# Shaping an antibody Fv against a cyanobacterial PIN domain-containing protein

The target is a PIN domain-containing protein from Cyanophyceae: MNSQLFIDTWGWLTLYDRRETSHQEAVDCYQNIISKQGFIYTTDYVLNETFTLLFKRLNVYQAKKAMELLLKSFENEHFKLIWMTPERFTATQNLRLKYLDKPLISFTDLSSMAVMKELKISLILTGDDHFNQVGMGFIKVP

The starting antibody Fv, with each chain numbered sequentially, is: VH: QITLKESGPTLVKPTQTLTLTCTFSGFSTDNFDVSLSWIRQPPGKALEWLASIFYLNIKSYNPSLKSRLTVTKDTSKNQVVLTMTNMDPVDTATYYCARADGNYFDYWGQGTLVTVSS VL: DIQMTQSPSSLSTSVGDRVTITCRASQDIDGKLAWYQQKPGKAPKLLIYDTSSLQSGVASRFSGSGSGTDFTFTISSLQPEDVATYFCQQQDDFRGTFGQGTKLEIK

In silico complex, binder last:
Amino acid sequence: MNSQLFIDTWGWLTLYDRRETSHQEAVDCYQNIISKQGFIYTTDYVLNETFTLLFKRLNVYQAKKAMELLLKSFENEHFKLIWMTPERFTATQNLRLKYLDKPLISFTDLSSMAVMKELKISLILTGDDHFNQVGMGFIKVP
Amino acid sequence: QITLKESGPTLVKPTQTLTLTCTFSGFSTDNFDVSLSWIRQPPGKALEWLASIFYLNIKSYNPSLKSRLTVTKDTSKNQVVLTMTNMDPVDTATYYCARADGNYFDYWGQGTLVTVSS
Amino acid sequence: DIQMTQSPSSLSTSVGDRVTITCRASQDIDGKLAWYQQKPGKAPKLLIYDTSSLQSGVASRFSGSGSGTDFTFTISSLQPEDVATYFCQQQDDFRGTFGQGTKLEIK
């Protein structure tokens, strides 16, 4: 069984900004998956947030370079960009309604949870404890 | 001082696999602004880009050769390795390792001539 | 894929002459164009990047210009040590594509 890692917005920003406190830990998690010929997953919703924040936090030349490299990585068959479909959007709405007691979980995070459930991905590179708290079998790394 | 040096066999028989190593010093590959590339030049012909390896082991390959190429990096040894399968006499060329900082190749190794003959 | 076409393929001229080499891209490359010099038996050397920016340590007689799809490399006064093959290269798509080269000789 090949290892699988979902990377959310926090994960991508942390990988592409060496000034982040958890940068090296994120790199180590990423490299562990790659070294085992594993698969990296993310969504267009995650990339939407990621690219917006890259250009807000980095200088424009660094942000452009980071975005281009991130997009280039999906030319590799071990990197999977998952597009939100109407079916995945509906699954996300259903999760929103299931977790009314957790209003601070973003719709993007719920969409990531829906995709991870569909594809049976348990491991996520994130700084968000909600992934552990929802009881869906997700494992937050670092 | 930035240096790059190619090493590997100079003679390969048709159908064999070529493995070339680029040993570099004077810079870090842990920067997304910097990448290493393999570029070849058949005698008397144009330069042809083969493969690049970027930050986080992101890789790019010449589409016409992708099925034959693998590039890997060993950061503990400051080495980038190119593997090219099923060599043919038309693959006879000088193989270069080059660094890109931004969008262009600012430092090149001296190159190594690889001859493919039966 | 972006194709690069250089002209002429070869050029023979005299010391002191002005040399002009052109490069055409198959599509607009946003000025992401470099020029390299390659002397016989040596690796290429970067001369010009981003169309017109001179690489550190490169003589001022070398220059580049152009925009869109059409680019020009100029040597203002040819020197004996400029005998080489000159290549253009685009970097707009990260893959880089080289022109076929222009061989420059002194007659």
């Amino acid at each position: 069984m090949n290892s699988q890692l979902f990377i959310d917005t926090w994960g991508w920003l942390t990988l592409y900004d060496r000034r982040e406190t958890s940068h090296q830990e994120a790199v180590d998690c990423y490299q562990n998956i790659i070294s085992k010929q594993g698969f990296i997953y993310t969504t267009d919703y995650v990339l939407n947030e990621t690219f917006t924040l890259l250009f807000k936090r980095l200088n424009v030349y660094q942000a452009k370079k980071a975005m281009e490299l991130l997009l280039k990585s999906f030319e590799n068959e071990h990197f999977k960009l998952i597009w939100m479909t109407p079916e995945r959007f509906t699954a996300t709405q259903n999760l929103r309604l299931k977790y009314l007691d957790k209003p601070l979980i973003s719709f993007t995070d719920l969409s990531s949870m829906a995709v991870m459930k569909e594809l049976k991905i348990s491991l996520i590179l994130t700084g968000d404890d909600h992934f552990n708290q929802v009881g869906m079998g997700f494992i937050k790394v670092p | 001082q930035i240096t790059l040096k190619e090493s590997g066999p100079t003679l390969v028989k048709p159908t064999q696999t070529l493995t070339l190593t680029c040993t570099f010093s004077g810079f870090s590959t842990d920067n997304f602004d910097v990448s290493l590339s393999w570029i070849r030049q058949p005698p008397g012909k144009a330069l042809e880009w083969l493969a690049s390896i970027f930050y986080l082991n992101i890789k790019s390959y010449n589409p016409s050769l992708k099925s034959r190429l693998t590039v890997t990096k060993d950061t503990s040894k400051n080495q980038v390795v190119l593997t090219m399968t099923n060599m043919d006499p038309v693959d006879t060329a000088t193989y270069y390792c080059a660094r890109a900082d931004g969008n262009y190749f600012d430092y090149w190794g001296q190159g190594t001539l690889v001859t493919v003959s039966s | 894929d972006i194709q690069m076409t250089q002209s002429p393929s070869s050029l023979s001229t005299s010391v002191g002459d002005r040399v002009t080499i052109t490069c055409r891209a198959s599509q607009d490359i946003d000025g992401k164009l470099a020029w390299y010099q390659q002397k016989p038996g040596k690796a290429p050397k970067l001369l010009i990047y981003d169309t017109s920016s001179l690489q550190s340590g490169v003589a001022s007689r070398f220059s580049g210009s152009g925009s869109g799809t059409d680019f020009t490399f100029t040597i203002s006064s040819l020197q004996p040590e400029d005998v080489a093959t000159y290549f253009c290269q685009q970097q707009d798509d990260f893959r880089g594509t080289f022109g076929q080269g222009t061989k420059l000789e002194i007659k």

Every structure and binding outcome here is a computed prediction, with no experiment behind it.

## The heavy chain's first and second loops

Heavy-chain Leu56 rests against the target's Leu15, Tyr16 and Tyr30, with a backbone hydrogen bond to Tyr30. Does predicted binding go up, go down or stay flat after swapping leucine 56 to tyrosine?

Down, by a lot. The mutant cannot be placed reliably on the target, so its contacts are unknown, but the ring may be too bulky. The starting design remains the parent, the best design so far and the basis for the next swap.

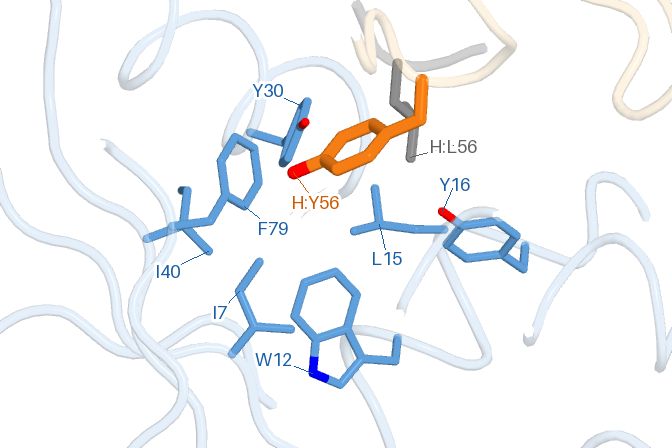
Heavy-chain leucine 56 to tyrosine, overlaid on the parent's pose, with the old side chain gray, the new one orange and target residues including Leu15, Tyr16 and Tyr30 blue. Each close-up shows one of several predicted models, with close polar atoms joined by dashes; only those that persist from model to model count as bonds in the text.

Heavy-chain Phe32 touches the target's Tyr16, Leu58, Gln62, Lys65 and Ala66. Suppose we change phenylalanine 32 to tyrosine. Is the mutant predicted to be a poorer binder?

No, about as good as before, and the parent stays. Tyr32 keeps Tyr16, Gln62 and Ala66 but lets go of Leu58 and Lys65. The added hydroxyl seems to bring no net benefit.

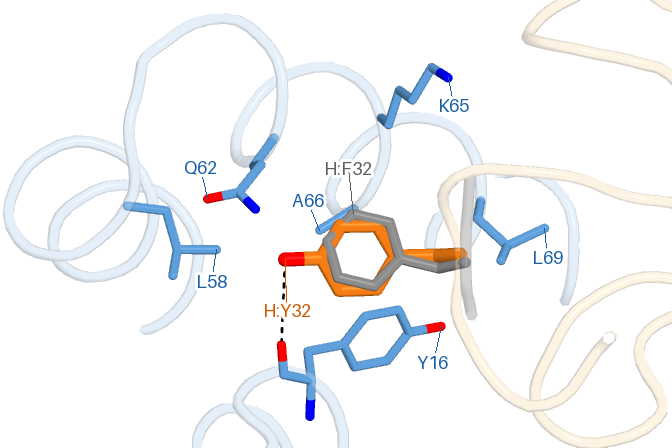
Heavy-chain phenylalanine 32 to tyrosine, beside target Tyr16, Leu58, Gln62, Lys65 and Ala66.

The same ring, lying between target Tyr16 and Ala66, can give way to a branched side chain. Would you expect heavy-chain phenylalanine 32 to isoleucine to destabilise the complex?

No, the complex is likely stabilised, and this mutant becomes the parent. Ile32 holds target Tyr16, Lys65 and Ala66, trading Leu58 and Gln62 for Leu69. Its compact shape probably suits this greasy patch. A close approach between positive charges, light-chain Lys32 and target Lys64, also disappears.

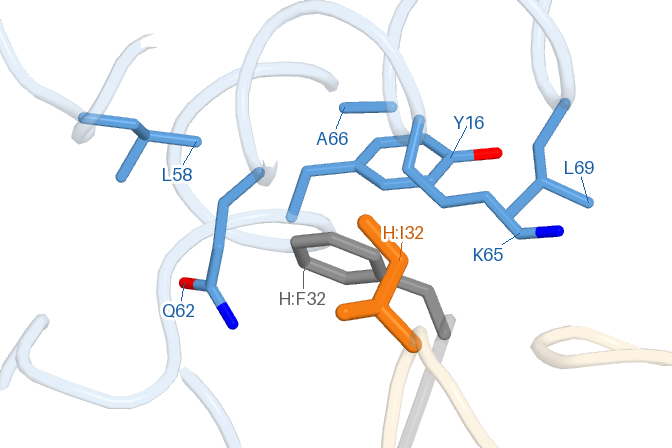
Heavy-chain phenylalanine 32 to isoleucine, among target Tyr16, Lys65, Ala66 and Leu69.

Heavy-chain Ile58 lies along a target helix, touching Leu69, Lys72 and Ser73. Up, down or flat: where does predicted binding go with isoleucine 58 to leucine?

Sharply down, so Ile58 stays. No dependable arrangement of the complex emerges. Since the two side chains are the same size, shape is the likely issue: isoleucine branches at the beta carbon, next to the backbone, and leucine one carbon farther out.

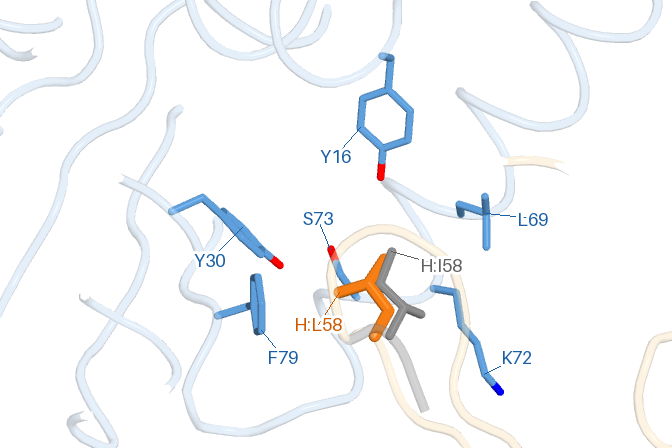
Heavy-chain isoleucine 58 to leucine, overlaid on the parent's pose near target Leu69, Lys72 and Ser73.

Heavy-chain Leu56 still sits against target Leu15, Tyr16 and Tyr30. If we swap leucine 56 to phenylalanine, is the antibody expected to bind more poorly?

Yes, far more poorly, and the swap is dropped. The mutant's position on the target is uncertain. Phenylalanine has no hydroxyl, which suggests that the ring itself is also what troubles tyrosine here.

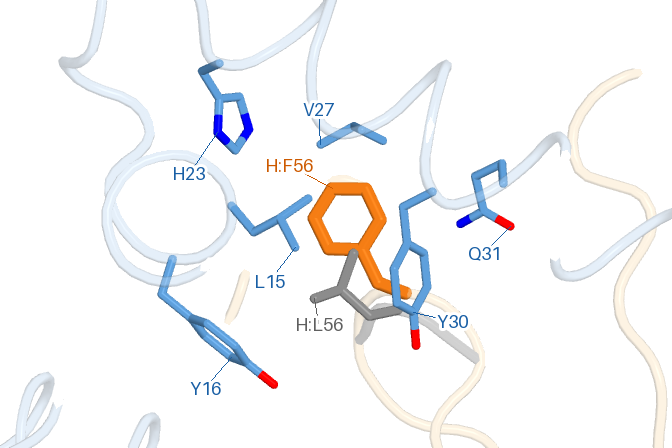
Heavy-chain leucine 56 to phenylalanine, overlaid on the parent's pose near target Leu15, Tyr16 and Tyr30.

Back at heavy-chain Ile58, the target partners are Leu69, Lys72 and Ser73. Would you expect isoleucine 58 to phenylalanine to make the complex less stable?

Yes, it is likely destabilised, and the parent stands. Phe58 reaches the same residues, but heavy-chain Ser60 loses a hydrogen bond to target Lys72, and light-chain Lys32 again approaches target Lys64. Making room for the ring may shift the surrounding interface.

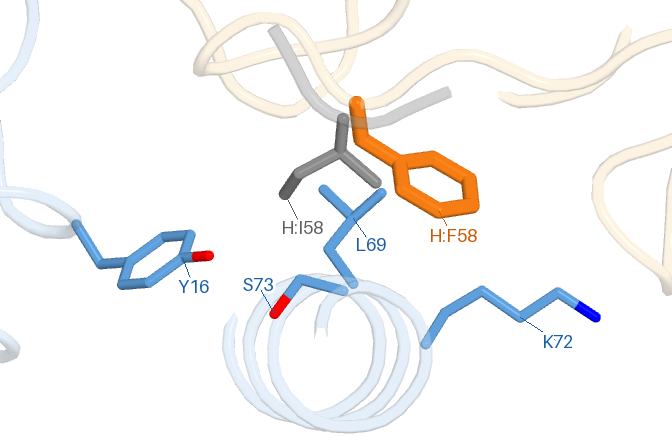
Heavy-chain isoleucine 58 to phenylalanine, with target Tyr16, Leu69, Lys72 and Ser73.

With heavy-chain Ile32 now in the parent, an earlier swap returns at the contact with target Leu15, Tyr16 and Tyr30. Is predicted binding up, down or flat after heavy-chain leucine 56 to tyrosine?

Far down again, and Leu56 is kept. Once more there is no trustworthy placement, so the change at position 32 apparently does nothing to accommodate a ring here.

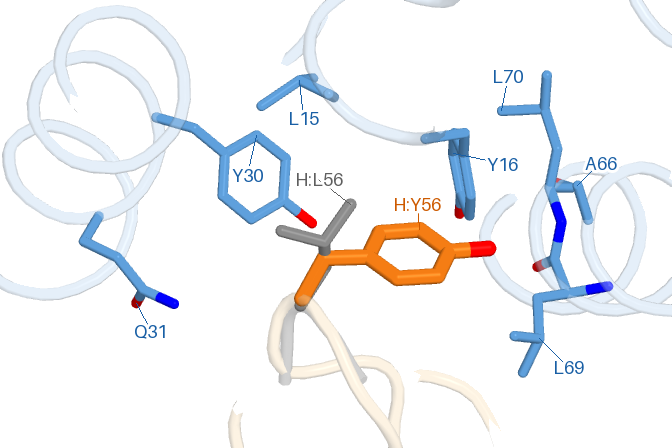
Heavy-chain leucine 56 to tyrosine, overlaid on the parent's pose near target Leu15, Tyr16, Tyr30 and Gln31.

Heavy-chain Ile58 can also be trimmed by one carbon where it meets target Leu69, Lys72 and Ser73. Suppose we change isoleucine 58 to valine. Does the prediction show a poorer binder?

No, a better one, which becomes the parent. Val58 touches the same residues, so the contacts alone do not explain the gain. Valine may sit more comfortably against the helix because it keeps the beta branch with less bulk.

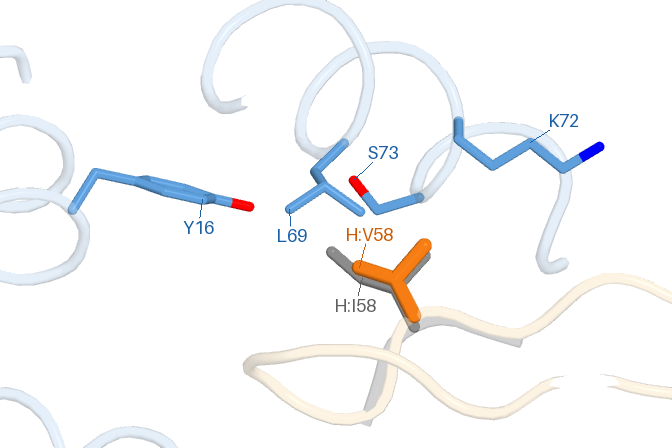
Heavy-chain isoleucine 58 to valine, beside target Tyr16, Leu69, Lys72 and Ser73.

## Loop positions beside the contact surface

Heavy-chain Asn31 makes no lasting contact with the target. Would you expect asparagine 31 to threonine to destabilise the complex?

Yes, stability likely falls, so Asn31 stays. Thr31 only grazes target Arg18. Elsewhere, heavy-chain Tyr55 gains a hydrogen bond to target His23, while heavy-chain Asn57 leaves target Ile34. The swap may act indirectly, by changing how the loops sit.

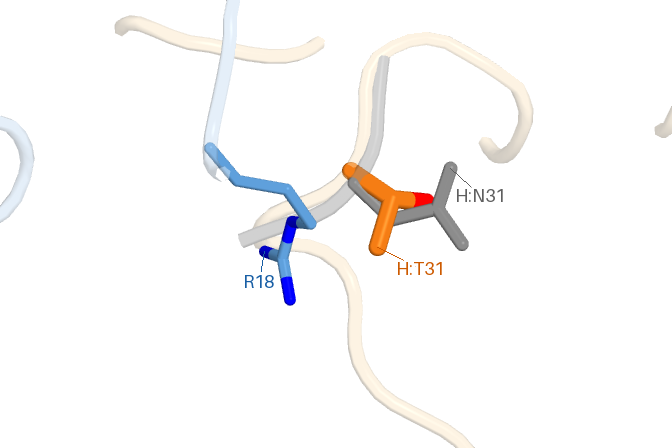
Heavy-chain asparagine 31 to threonine, near target Arg18.

Light-chain Gly96, in that chain's third loop, also has no regular partner on the target. Does modelled binding rise, fall or stay flat with glycine 96 to phenylalanine?

It rises, and the swap is carried forward. Phe96 makes no consistent target contact either, but heavy-chain Asp30 now leans on target His23, and heavy-chain Tyr55 on target Leu69. Replacing a flexible glycine might steady the antibody's loops, though the contacts do not establish this.

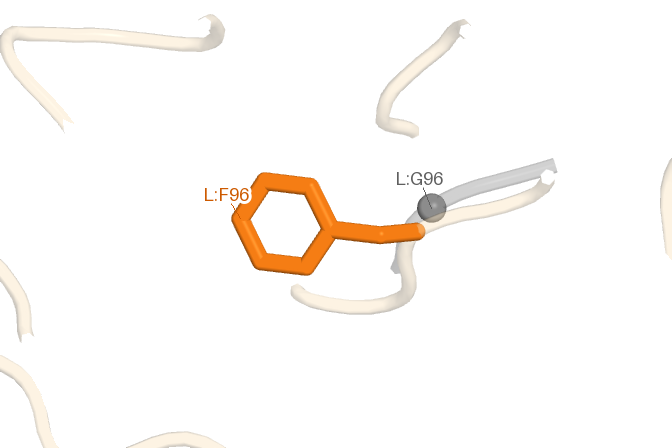
Light-chain glycine 96 to phenylalanine, with no target residue close enough to draw.

## Heavy-chain contacts along the target's helices

Heavy-chain Leu56 meets target Leu15, Tyr16 and Tyr30 in this parent too. Suppose we swap leucine 56 to isoleucine. Is the result predicted to be a poorer binder?

Yes, a poorer one, and it is set aside. Ile56 keeps Tyr16, Tyr30 and the backbone hydrogen bond but misses Leu15, while heavy-chain Ile32 loses target Tyr16. Leucine's more distant branch probably fills this spot better.

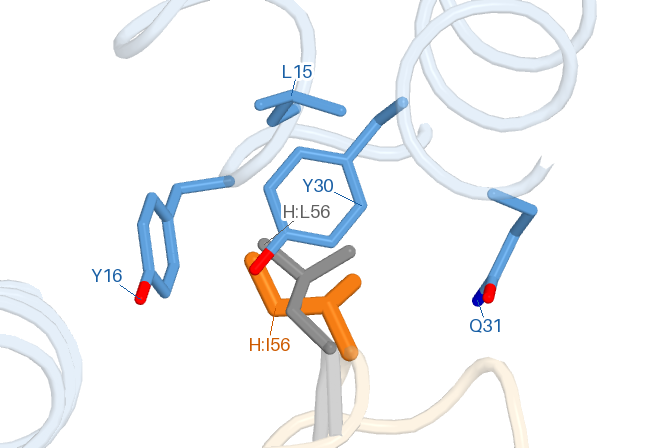
Heavy-chain leucine 56 to isoleucine, with target Leu15, Tyr16, Tyr30 and Gln31.

Heavy-chain Val58 now covers target Leu69, Lys72 and Ser73. Would you expect valine 58 to phenylalanine to unsettle the complex?

Yes, it is likely much less stable, so valine remains. The ring keeps those partners, but heavy-chain Ile32 and Phe54 both lose target Leu69, and heavy-chain Asn57 loses target Ile34. The extra bulk seems to prop its neighbours away, at a cost that a new salt bridge from light-chain Asp93 to target Lys72 does not repay.

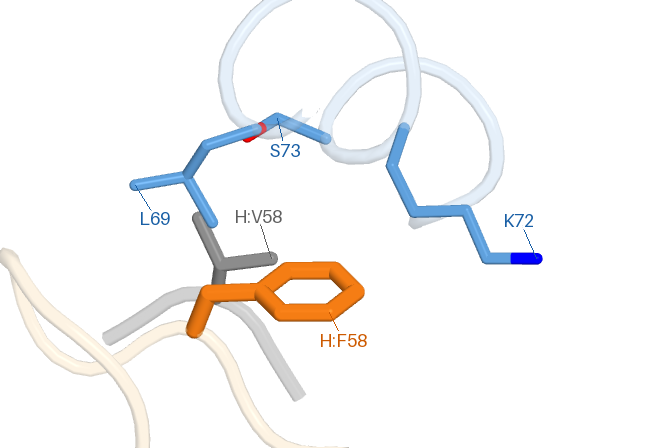
Heavy-chain valine 58 to phenylalanine, against target Leu69, Lys72 and Ser73.

Heavy-chain Asp30 has a backbone hydrogen bond to target Arg18, and both touches and hydrogen-bonds to target His23. Up, down or flat: what is predicted for binding after aspartate 30 to glutamine?

Flat, and the parent is unchanged. Gln30 preserves those hydrogen bonds, adds another to target Gln24 and rests on Val27 instead of His23. Heavy-chain Ile32 loses target Tyr16. The gains and losses may simply cancel.

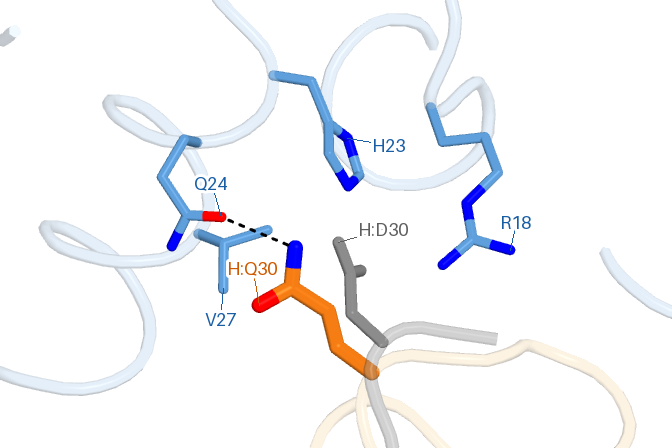
Heavy-chain aspartate 30 to glutamine, near target Arg18, His23, Gln24 and Val27.

Heavy-chain Ser60 just brushes target Lys72. If we change serine 60 to glutamate, should we expect a poorer binder?

Yes, predicted binding is weaker, and serine stays. Glu60 lies against Lys72 and forms a salt bridge with it, but also comes close to the target's negative Glu75. That repulsion, along with heavy-chain Tyr55 losing target Leu69, may outweigh both the bridge and new contacts elsewhere with target Lys65.

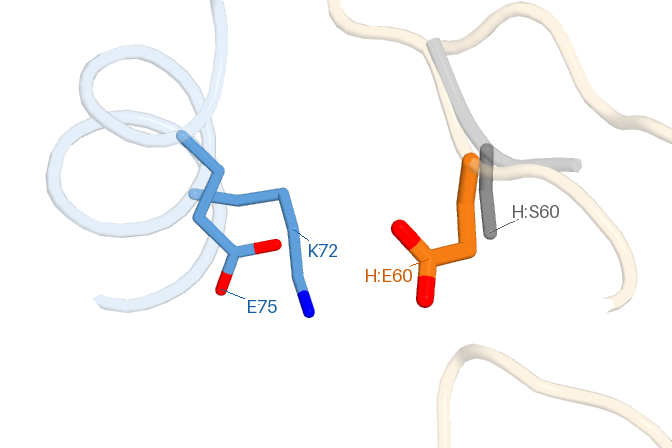
Heavy-chain serine 60 to glutamate, with target Lys72 and Glu75.

Heavy-chain Ile32 nestles among target Tyr16, Lys65, Ala66 and Leu69. Would you expect isoleucine 32 to tyrosine to destabilise the complex?

Yes, likely by a wide margin, so isoleucine is retained. Tyr32 touches Gln62, Lys65 and Leu69 but gives up Tyr16 and Ala66, and heavy-chain Asp30 no longer rests on target His23. Tyrosine roughly matches phenylalanine in the starting design, so both rings probably fit less well than isoleucine.

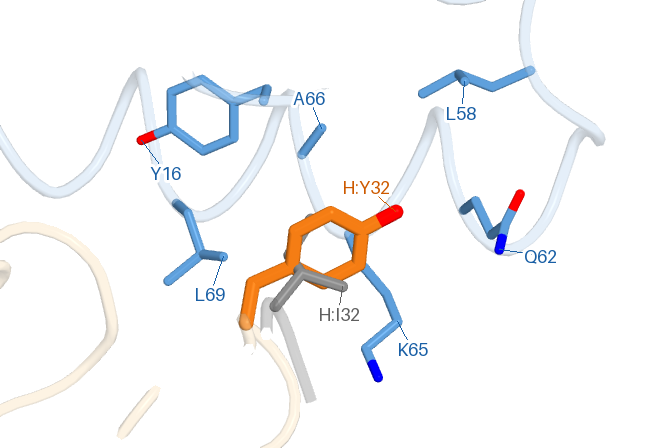
Heavy-chain isoleucine 32 to tyrosine, among target Tyr16, Gln62, Lys65, Ala66 and Leu69.

## The light chain's third loop and the heavy chain's second

Light-chain Phe94 lies over target Glu68, Leu69 and Lys72. Is computed binding up, down or flat after phenylalanine 94 to tyrosine?

Flat, and the swap is not kept. Tyr94 hydrogen-bonds to Glu68 and touches Lys65 in place of Lys72. Salt bridges form from heavy-chain Asp33 to target Lys65 and from light-chain Asp93 to target Lys72, while heavy-chain Asp30 and Tyr55 lose some packing. Polar contacts must compete with water, which may limit their value here.

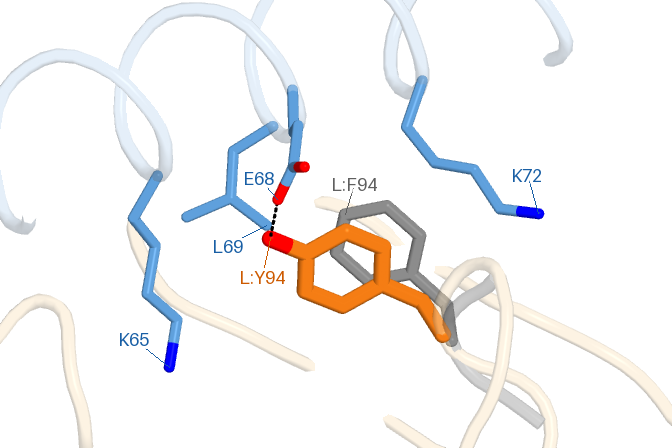
Light-chain phenylalanine 94 to tyrosine, beside target Lys65, Glu68, Leu69 and Lys72.

Heavy-chain Leu56 has target Leu15, Tyr16 and Tyr30 as its neighbours. Suppose we swap leucine 56 to arginine. Is the mutant predicted to be a poorer binder?

Yes, a far poorer one, and the parent stays. The antibody is modelled in a different pose, where Arg56 touches target Thr9, forms a salt bridge with Glu49 and hydrogen-bonds to Ser106. The original hydrophobic patch probably cannot accommodate a long, charged side chain.

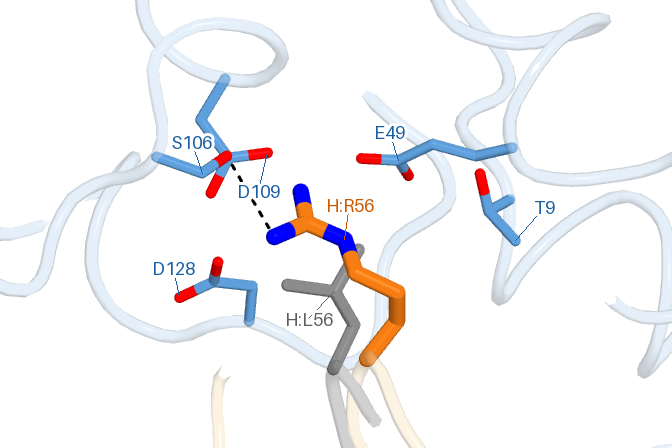
Heavy-chain leucine 56 to arginine, with the parent overlaid on the mutant's pose near target Thr9, Glu49 and Ser106.

## The whole interface

The best design overall is: VH: QITLKESGPTLVKPTQTLTLTCTFSGFSTDNIDVSLSWIRQPPGKALEWLASIFYLNVKSYNPSLKSRLTVTKDTSKNQVVLTMTNMDPVDTATYYCARADGNYFDYWGQGTLVTVSS VL: DIQMTQSPSSLSTSVGDRVTITCRASQDIDGKLAWYQQKPGKAPKLLIYDTSSLQSGVASRFSGSGSGTDFTFTISSLQPEDVATYFCQQQDDFRFTFGQGTKLEIK

It carries heavy-chain phenylalanine 32 to isoleucine, heavy-chain isoleucine 58 to valine and light-chain glycine 96 to phenylalanine. It ranks far above the start in predicted binding, and its interface is modelled with confidence.

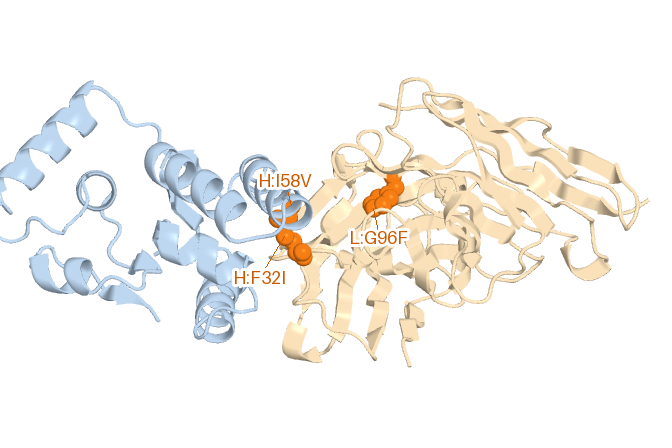
The final complex, with the target pale blue, the antibody pale orange and side chains that differ from the start as orange spheres.

The predictions favor closely fitted aliphatic side chains against the target's helices. At heavy-chain 56, facing target Leu15, Tyr16 and Tyr30, they prefer leucine to isoleucine, and strongly prefer it to rings or arginine. At heavy-chain 32 they prefer isoleucine, which spans target Tyr16, Lys65, Ala66 and Leu69. At heavy-chain 58, against target Leu69, Lys72 and Ser73, small, beta-branched valine does best.

Around this core, heavy-chain Phe54, Tyr55 and Asn57 add contacts, though no swap tests them. Heavy-chain 30 accepts aspartate or glutamine, and light-chain 94 accepts phenylalanine or tyrosine. Residues with little direct contact matter too: the predictions favor asparagine over threonine at heavy-chain 31 and phenylalanine over glycine at light-chain 96.

On the heavy chain, they argue against aromatic rings at 32, 56 and 58, leucine at 58, arginine at 56, and glutamate at 60 beside target Glu75. Across these mutants, a well-fitted hydrophobic side chain does more for predicted binding than an added hydrogen bond or salt bridge.